# Antibody variants against a DapH/DapD/GlmU-related protein

Our target is a DapH/DapD/GlmU-related protein from Algoriphagus, possibly just one domain of it.

Target sequence: MKEDIHQFQFDVFPFSFLGPKTQIGTGVLINTRASVHHESTVGEFSEIGPGAMLLGASKIGKKCRIGAGAVILPGVELGDEVIVGAGAVVTKSFLEKEW

Starting antibody Fv, numbered sequentially along each chain: VH: EVQLVESGGGLIQPGGSLRLSCAASGLTVFDYLMSWVRQAPGKGLEWVSVIAGPSAIQYADSVKGRFTISRDNSKNTLYLQMNSLRAEDTAVYYCARLYFSKMSWGQGTLVTVSS VL: DIQMTQSPSSLSASVGDRVTITCQASQDISDSLNWYQQKPGKAPKLLIYDASSLHTGVPSRFSGSGSGTDFTFTISSLQPEDIATYYCQQLKRLSLTFGQGTRLEIK

Co-folded model of the target and the binder:
Amino acid sequence: MKEDIHQFQFDVFPFSFLGPKTQIGTGVLINTRASVHHESTVGEFSEIGPGAMLLGASKIGKKCRIGAGAVILPGVELGDEVIVGAGAVVTKSFLEKEW
Amino acid sequence: EVQLVESGGGLIQPGGSLRLSCAASGLTVFDYLMSWVRQAPGKGLEWVSVIAGPSAIQYADSVKGRFTISRDNSKNTLYLQMNSLRAEDTAVYYCARLYFSKMSWGQGTLVTVSS
Amino acid sequence: DIQMTQSPSSLSASVGDRVTITCQASQDISDSLNWYQQKPGKAPKLLIYDASSLHTGVPSRFSGSGSGTDFTFTISSLQPEDIATYYCQQLKRLSLTFGQGTRLEIK
């Protein structure tokens, strides 16, 4: 587990996984059992729901809400303030809010 | 170029077991959502199972408790362990990979469950 | 699981006819729907992804439309080589379920 550095303040709940070369913004919440795979990016103040999976090299913008158990496929890029429903499989990039 | 090659099909008696393999080239199985889809002779496509990670595995109700999907990263291979086989499990089994919205398919391997 | 209901289950049409197949999802799937063509003895072939996007190399006579729960697949002018079974598939949930299929024959 990497030591938390004050310039990157975010919350990681139990049993979650952060892969190598991930970039996690200030104020991000990574909830229980969520995983952020290698080279993925999570913008500030986003919430990654319990058990959600951000697969390799995915990019999540600021203030996103990723629902419990959602799966973001490799290379998918989500813009700011995107909402992904619980259990959804995200197969393409979105620059705008998704319901 | 991406290729998916299924193997391990054959004739088996009811109650028996088989393990299907899907060897992949041109992609790393561990990095993608992988699925098994089957088709009984003369029938439609039926989704069987999917794996996207250790906590992202699901099965069709018809196979829950009998089939297990898994991956071996060192061999770049997807597996389907099929136990307690029944006549209705007779089908061609396809391996598939989802890349964005596009599903790529193998050629299929035939499993026949008959006395 | 999301149930996909496809209709008709079979149809016959003449070369040159406009053919329409529908698919209905049991819940909202946005545009997360693919259409496939399958000829006997072969793996399914992707025709349309994301409800309306034509896959590379697929003839322009094929098209798809719809969003939410109701989707339509169209062949604008049926050709003899279009004899096949057609399937829709939802990709909104991990349980990537298919419609029952539509068998298309030439009169």

Every structure and binding effect here is computed, and none is measured.

## 1. Light-chain D50E

Judged against the running best, for now the starting design, the light-chain D50E variant's predicted hold on the target is far looser. D50 packs against target K92 and forms a salt bridge with it. Glutamate keeps the charge and adds a methylene, yet the variant has no reliable placement on the target. We might infer that reach matters here as well as charge.

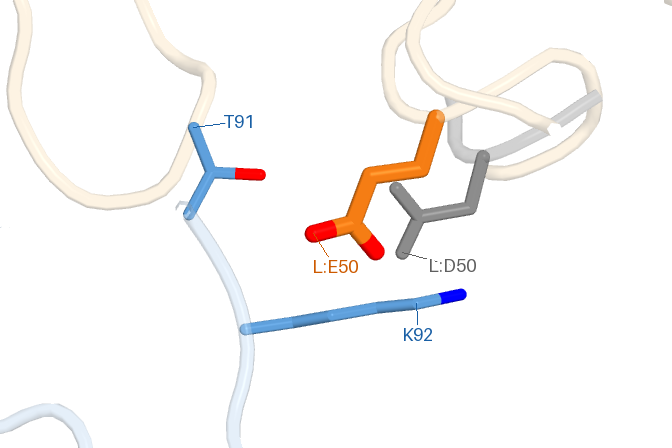
Light-chain D50E near target T91 and K92, with the old side chain gray, the new one orange and the target's residues blue. Each close-up shows one of several predicted models, with close polar atoms joined by dashes; only those that persist from model to model count as bonds in the text.

## 2. Heavy-chain D31L+L98T+S101G

The binder is altered by heavy-chain D31L+L98T+S101G, and its predicted grip is thereby greatly loosened. In the running best, D31 grazes target H38 and P74, L98 rests on target L73, and S101 hydrogen-bonds to target T91. Threonine offers less hydrophobic surface than leucine, and glycine has no hydroxyl. Either could hurt, but with the variant's position uncertain, we cannot single out a cause.

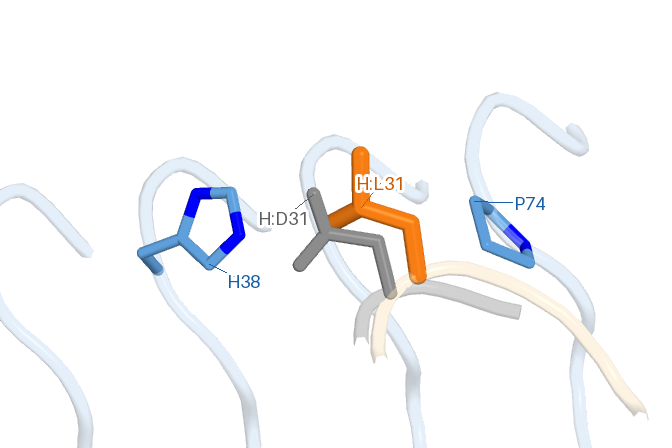
Heavy-chain D31L near target H38 and P74, with the variant laid onto the earlier design's pose.

## 3. Heavy-chain F100E+S101Y and light-chain L94I

Under heavy-chain F100E+S101Y and light-chain L94I, predicted affinity goes down sharply. Look at what these residues do beforehand: F100 lies against target G75, V76 and T91, S101 bonds to that same threonine, and L94 covers target V71 and V89. Charge, bulk and branching all change at once, and no dependable binding arrangement emerges to tell their effects apart.

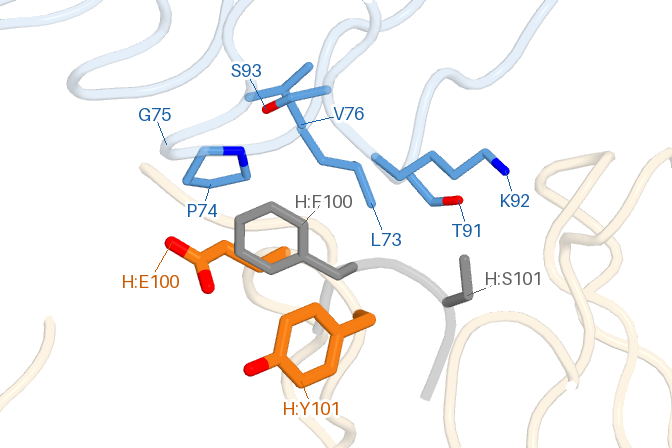
Heavy-chain F100E+S101Y beside target L73 through V76 and T91 through S93.

## 4. Light-chain K92F

If light-chain K92F is introduced, binding is expected to weaken greatly. This lysine in CDR-L3 makes a backbone-to-backbone hydrogen bond with target V89. Phenylalanine could in principle make it too, so that contact doesn't explain why the variant cannot be placed with confidence. Perhaps the site prefers a flexible, positive side chain to a rigid ring.

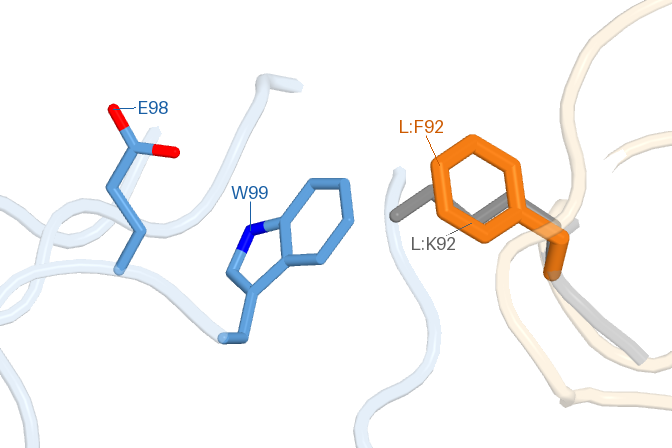
Light-chain K92F near target E98 and W99.

## 5. Heavy-chain D31W

Now, when it comes to heavy-chain D31W, predicted binding gets much worse. The aspartate in CDR-H1 only brushes target H38 and P74, and with tryptophan there the complex is poorly defined. A large ring may not fit, or the small polar group may matter more than its light contact suggests.

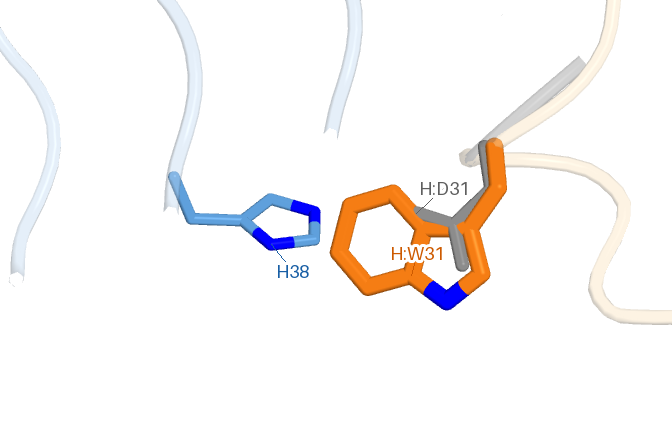
Heavy-chain D31W near target H38, with the variant laid onto the earlier design's pose.

## 6. Light-chain L91I

For light-chain L91I, the prediction is strongly affinity-reducing. L91 makes only glancing contact with target V89 and T91, too little to explain why the variant finds no convincing fit. Isoleucine branches closer to the backbone, which could disturb CDR-L3, but that is a guess.

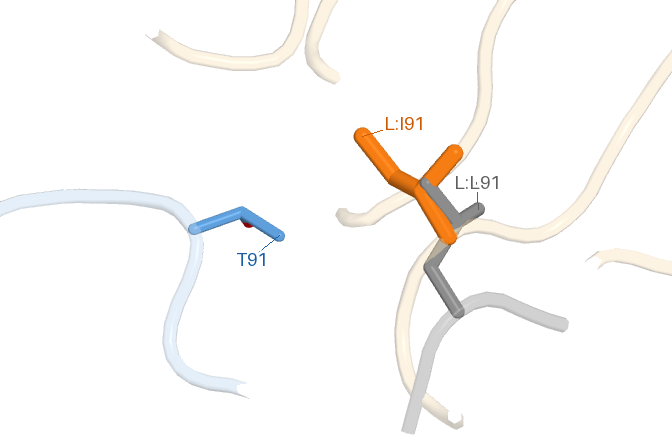
Light-chain L91I near target T91.

## 7. Light-chain R93K

Judged against the running best, the light-chain R93K variant's modelled hold is much looser. R93 lies against target G87, while the lysine variant has no trustworthy placement. The positive charge survives this swap, so we suspect that arginine's length or flat guanidinium group counts. A glycine leaves the target's backbone open to just such a group.

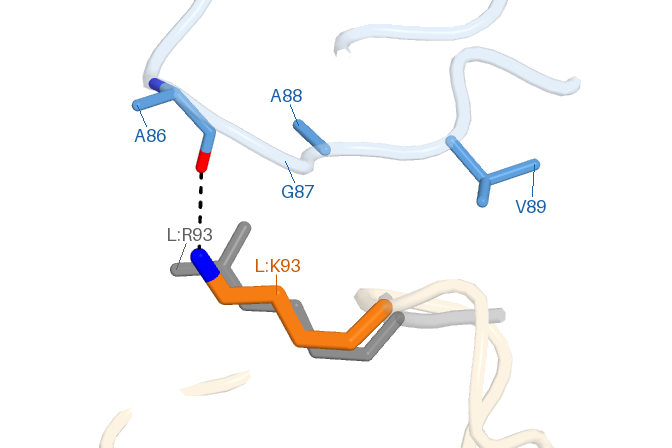
Light-chain R93K beside target A86, G87, A88 and V89.

## 8. Heavy-chain F100G

Heavy-chain F100G alters CDR-H3, and the binder's predicted grip is thereby loosened a great deal. The ring that covers target G75, V76 and T91 is gone, and the variant's position becomes unclear. Glycine both removes the side chain and frees the backbone, so this does not establish a need for an aromatic residue. The loop may simply become too flexible.

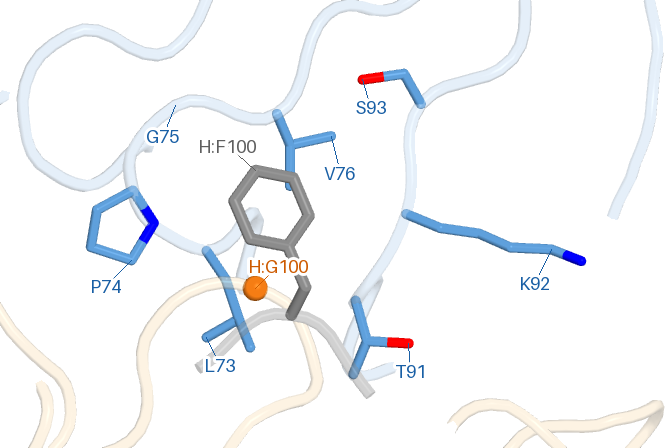
Heavy-chain F100G beside target L73 through V76 and T91 through S93.

## 9. Heavy-chain D31G+Y32D and light-chain K92Y

Under heavy-chain D31G+Y32D and light-chain K92Y, computed affinity falls steeply. Beforehand, D31 skims target H38 and P74, Y32 skims that proline too, and light-chain K92 pairs its backbone with target V89. Afterward, we have no reliable complex to inspect. The tyrosine at light-chain 92 recalls the earlier phenylalanine, although the CDR-H1 mutations could equally be responsible.

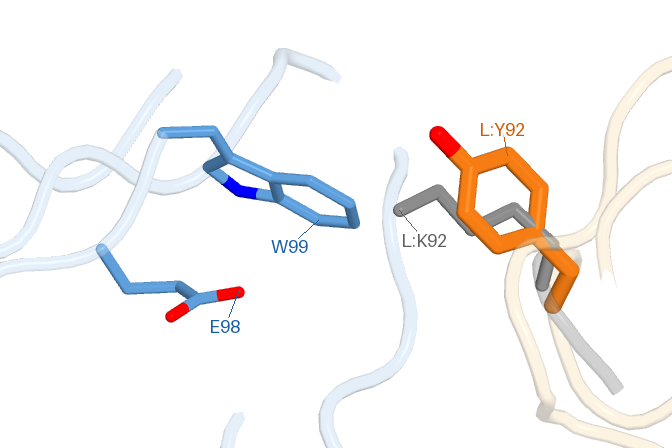
Light-chain K92Y near target E98 and W99.

## 10. Light-chain D31Q

If we introduce light-chain D31Q, binding is predicted to weaken markedly. This aspartate, in CDR-L1, forms a salt bridge with target K92. Glutamine is polar but neutral, so it cannot supply that pairing, and the variant settles into no clear position. The likely lesson is that the target's lysine favors an acidic partner here.

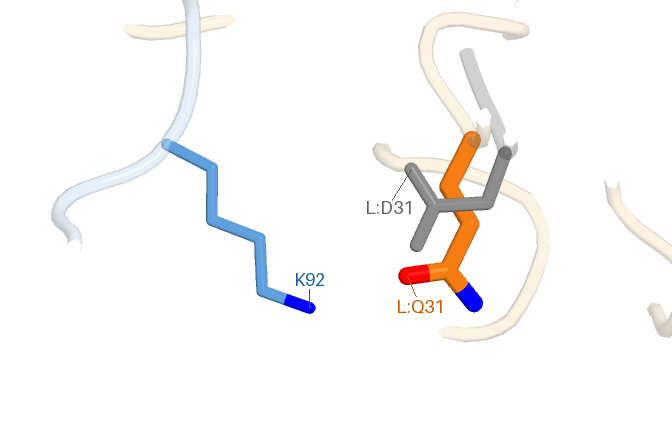
Light-chain D31Q near target K92.

## 11. Heavy-chain G53A+S101T and light-chain L91Q

When it comes to heavy-chain G53A+S101T and light-chain L91Q, modelled binding gets far worse. In the running best, G53 just reaches target M53, S101 hydrogen-bonds to target T91, and L91 grazes target V89 and T91. The heavy-chain mutations each add a methyl group, and the light-chain one adds polarity. Crowding is possible, but the variant's placement is too doubtful to say.

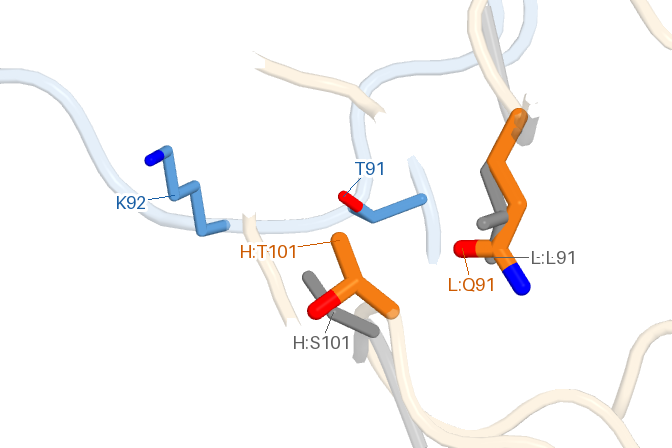
Light-chain L91Q and heavy-chain S101T near target T91 and K92, with the variant laid onto the earlier design's pose.

## 12. Heavy-chain G53H and light-chain D31M+R93F

For heavy-chain G53H and light-chain D31M+R93F, the prediction is severely affinity-reducing. Histidine adds bulk where glycine brushes target M53, methionine cannot keep the salt bridge to target K92, and phenylalanine replaces the arginine on target G87. No credible complex results. The missing acid fits what we saw with light-chain D31Q, though it isn't isolated here. We still have the starting design as our running best.

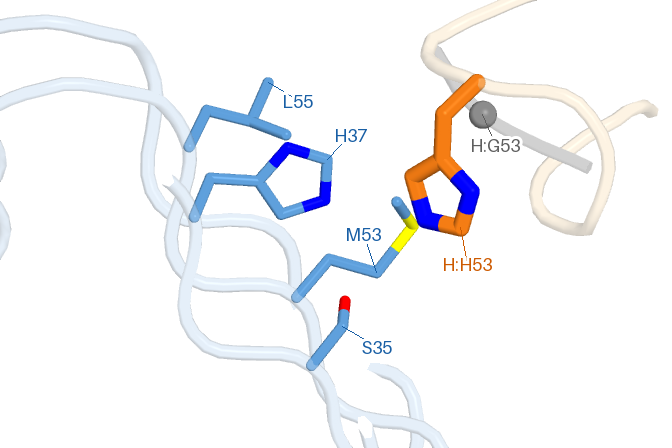
Heavy-chain G53H near target S35, H37, M53 and L55, with the variant laid onto the earlier design's pose.

## 13. Heavy-chain P54V

Judged against the running best, the heavy-chain P54V variant's predicted hold is firmer. The proline in CDR-H2 has no consistent contact with the target, whereas valine nestles against target F17, H37 and M53. A compact hydrophobic side chain suits those rings and that methionine, and removing proline may also let the loop adjust. We carry P54V forward in the new running best.

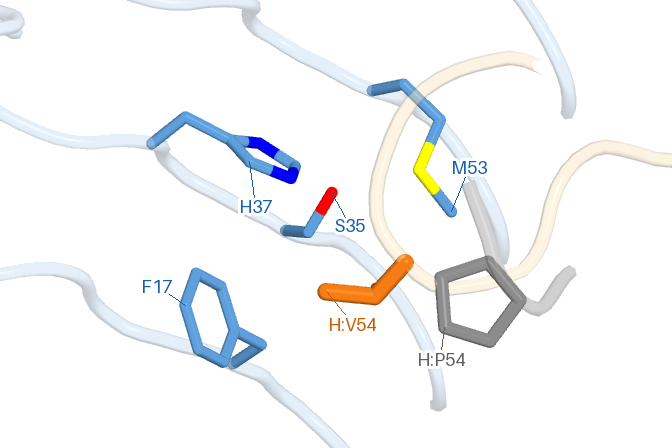
Heavy-chain P54V among target F17, S35, H37 and M53, with the old binder laid onto the new pose.

## 14. Light-chain R93F

The binder is altered by light-chain R93F, and its predicted grip is thereby loosened. In the new running best, R93 both rests on target G87 and hydrogen-bonds to the backbone of target A86. Phenylalanine keeps the packing but loses the bond, plausibly because its ring has no donor. We keep arginine.

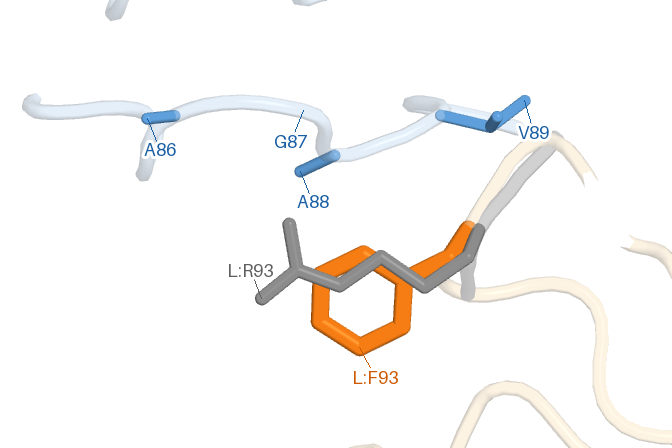
Light-chain R93F beside target A86, G87, A88 and V89.

## 15. Heavy-chain F30Y+F100D and light-chain K92R

Under heavy-chain F30Y+F100D and light-chain K92R, predicted affinity goes up. R92 keeps the backbone pairing with target V89, and adds packing on target A88 and a hydrogen bond to the backbone of target W99. Arginine's reach and hydrogen-bond donors seem well suited to that job.

Notice that the heavy-chain mutations give up contact. Y30 only grazes target H37, where F30 packs against it, and D100 merely brushes target L73 and T91, without the ring's packing. Elsewhere, heavy-chain Y99 settles on target P74, heavy-chain S101 gains a bond to the backbone of target T91, and light-chain D50 gains packing on target K92.

So a ring at heavy-chain 100 is dispensable in this setting. We cannot credit any one mutation, and all three go forward in the new running best.

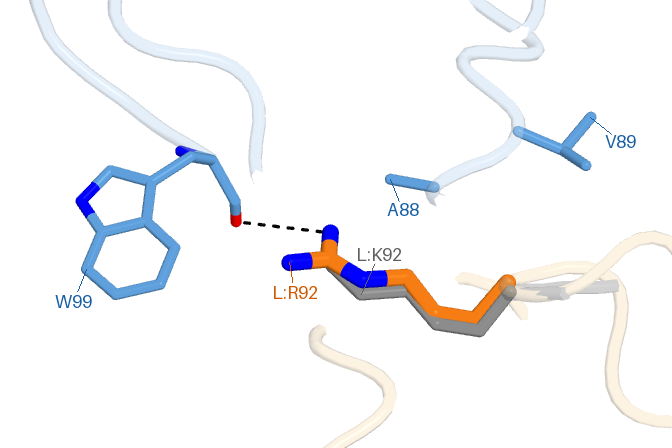
Light-chain K92R beside target A88, V89 and W99.

## 16. Light-chain D31F+L91R+R93K

If light-chain D31F+L91R+R93K is introduced, binding is expected to weaken substantially. There are new contacts: R91 hydrogen-bonds to target T91, which leucine only grazes, and K93 bonds to the backbone of target A86 while staying on G87. But F31 gives up the salt bridge to target K92 and makes no lasting contact, and heavy-chain S101 loses its bond to the backbone of target T91. Those losses may outweigh the gains, so the running best stands.

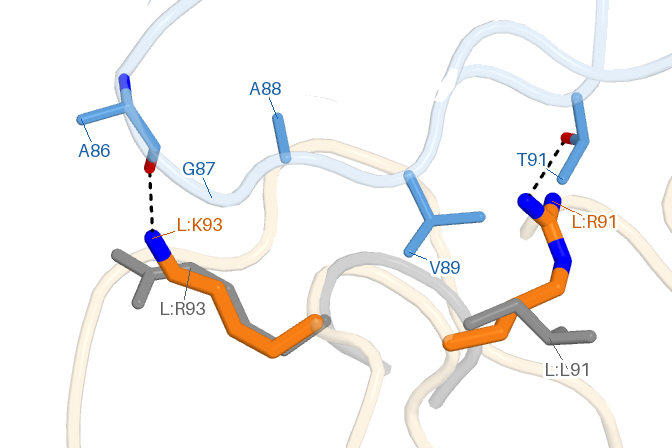
Light-chain L91R+R93K beside target A86 through V89 and T91.

## 17. Heavy-chain V54P+Y99E+D100K

Now, when it comes to heavy-chain V54P+Y99E+D100K, predicted binding gets much worse. Restoring proline trades valine's packing on target F17 and H37 for a faint touch on M53. E99 loses tyrosine's contact with target P74, while K100 brushes target L73 and T91 much as aspartate does. Light-chain R92 also comes away from target A88. Lost packing is a reasonable explanation, though we cannot apportion it among the mutations.

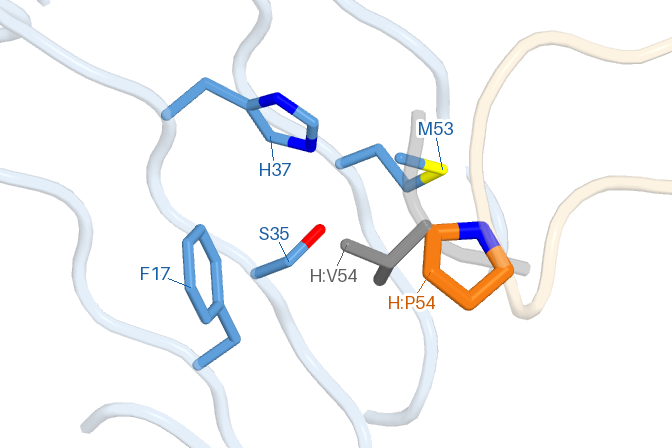
Heavy-chain V54P among target F17, S35, H37 and M53.

## What this target wants

The best design overall is variant 15, carrying heavy-chain F30Y+P54V+F100D and light-chain K92R. Its predicted binding is far better than the starting design's, with moderate confidence in the modelled interface.

Final sequence: VH: EVQLVESGGGLIQPGGSLRLSCAASGLTVYDYLMSWVRQAPGKGLEWVSVIAGVSAIQYADSVKGRFTISRDNSKNTLYLQMNSLRAEDTAVYYCARLYDSKMSWGQGTLVTVSS VL: DIQMTQSPSSLSASVGDRVTITCQASQDISDSLNWYQQKPGKAPKLLIYDASSLHTGVPSRFSGSGSGTDFTFTISSLQPEDIATYYCQQLRRLSLTFGQGTRLEIK

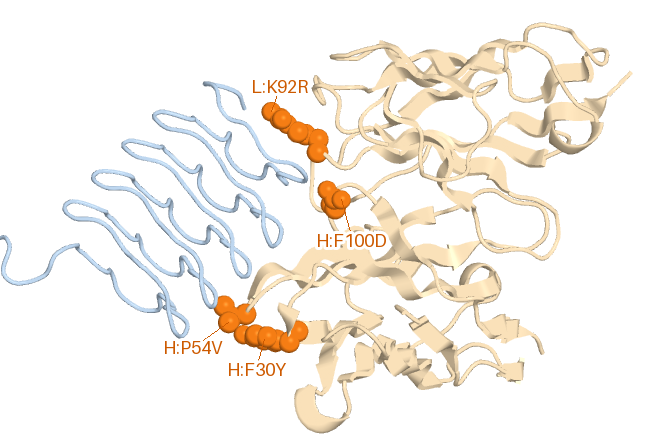
The final complex, with the target pale blue, the binder pale orange and side chains that differ from the start as orange spheres.

On the heavy chain, the predictions favor a compact hydrophobic residue at 54, against target F17 and H37. Valine there is our only isolated improvement. Further packing comes from A56 on target M53, L33 and L98 on target L73, and Y32 and Y99 on target P74. Small polar residues supply hydrogen bonds, D31 to target H38 and S101 to target T91.

On the light chain, they favor aspartates at 31 and 50 around target K92, the first forming a salt bridge and the second packing against it. They favor arginine at 92, reaching target A88, V89 and W99, arginine at 93 on target G87, and leucine at 94 over target V71 and V89. Several of these preferences rest only on combined mutations or modelled contacts.

The predictions argue against proline at heavy-chain 54, glycine at heavy-chain 100, tryptophan at heavy-chain 31, rings at light-chain 92 or 93, and losing the acid at light-chain 31. Even conservative swaps call for care, since light-chain D50E, L91I and R93K each sharply reduce the starting design's predicted binding.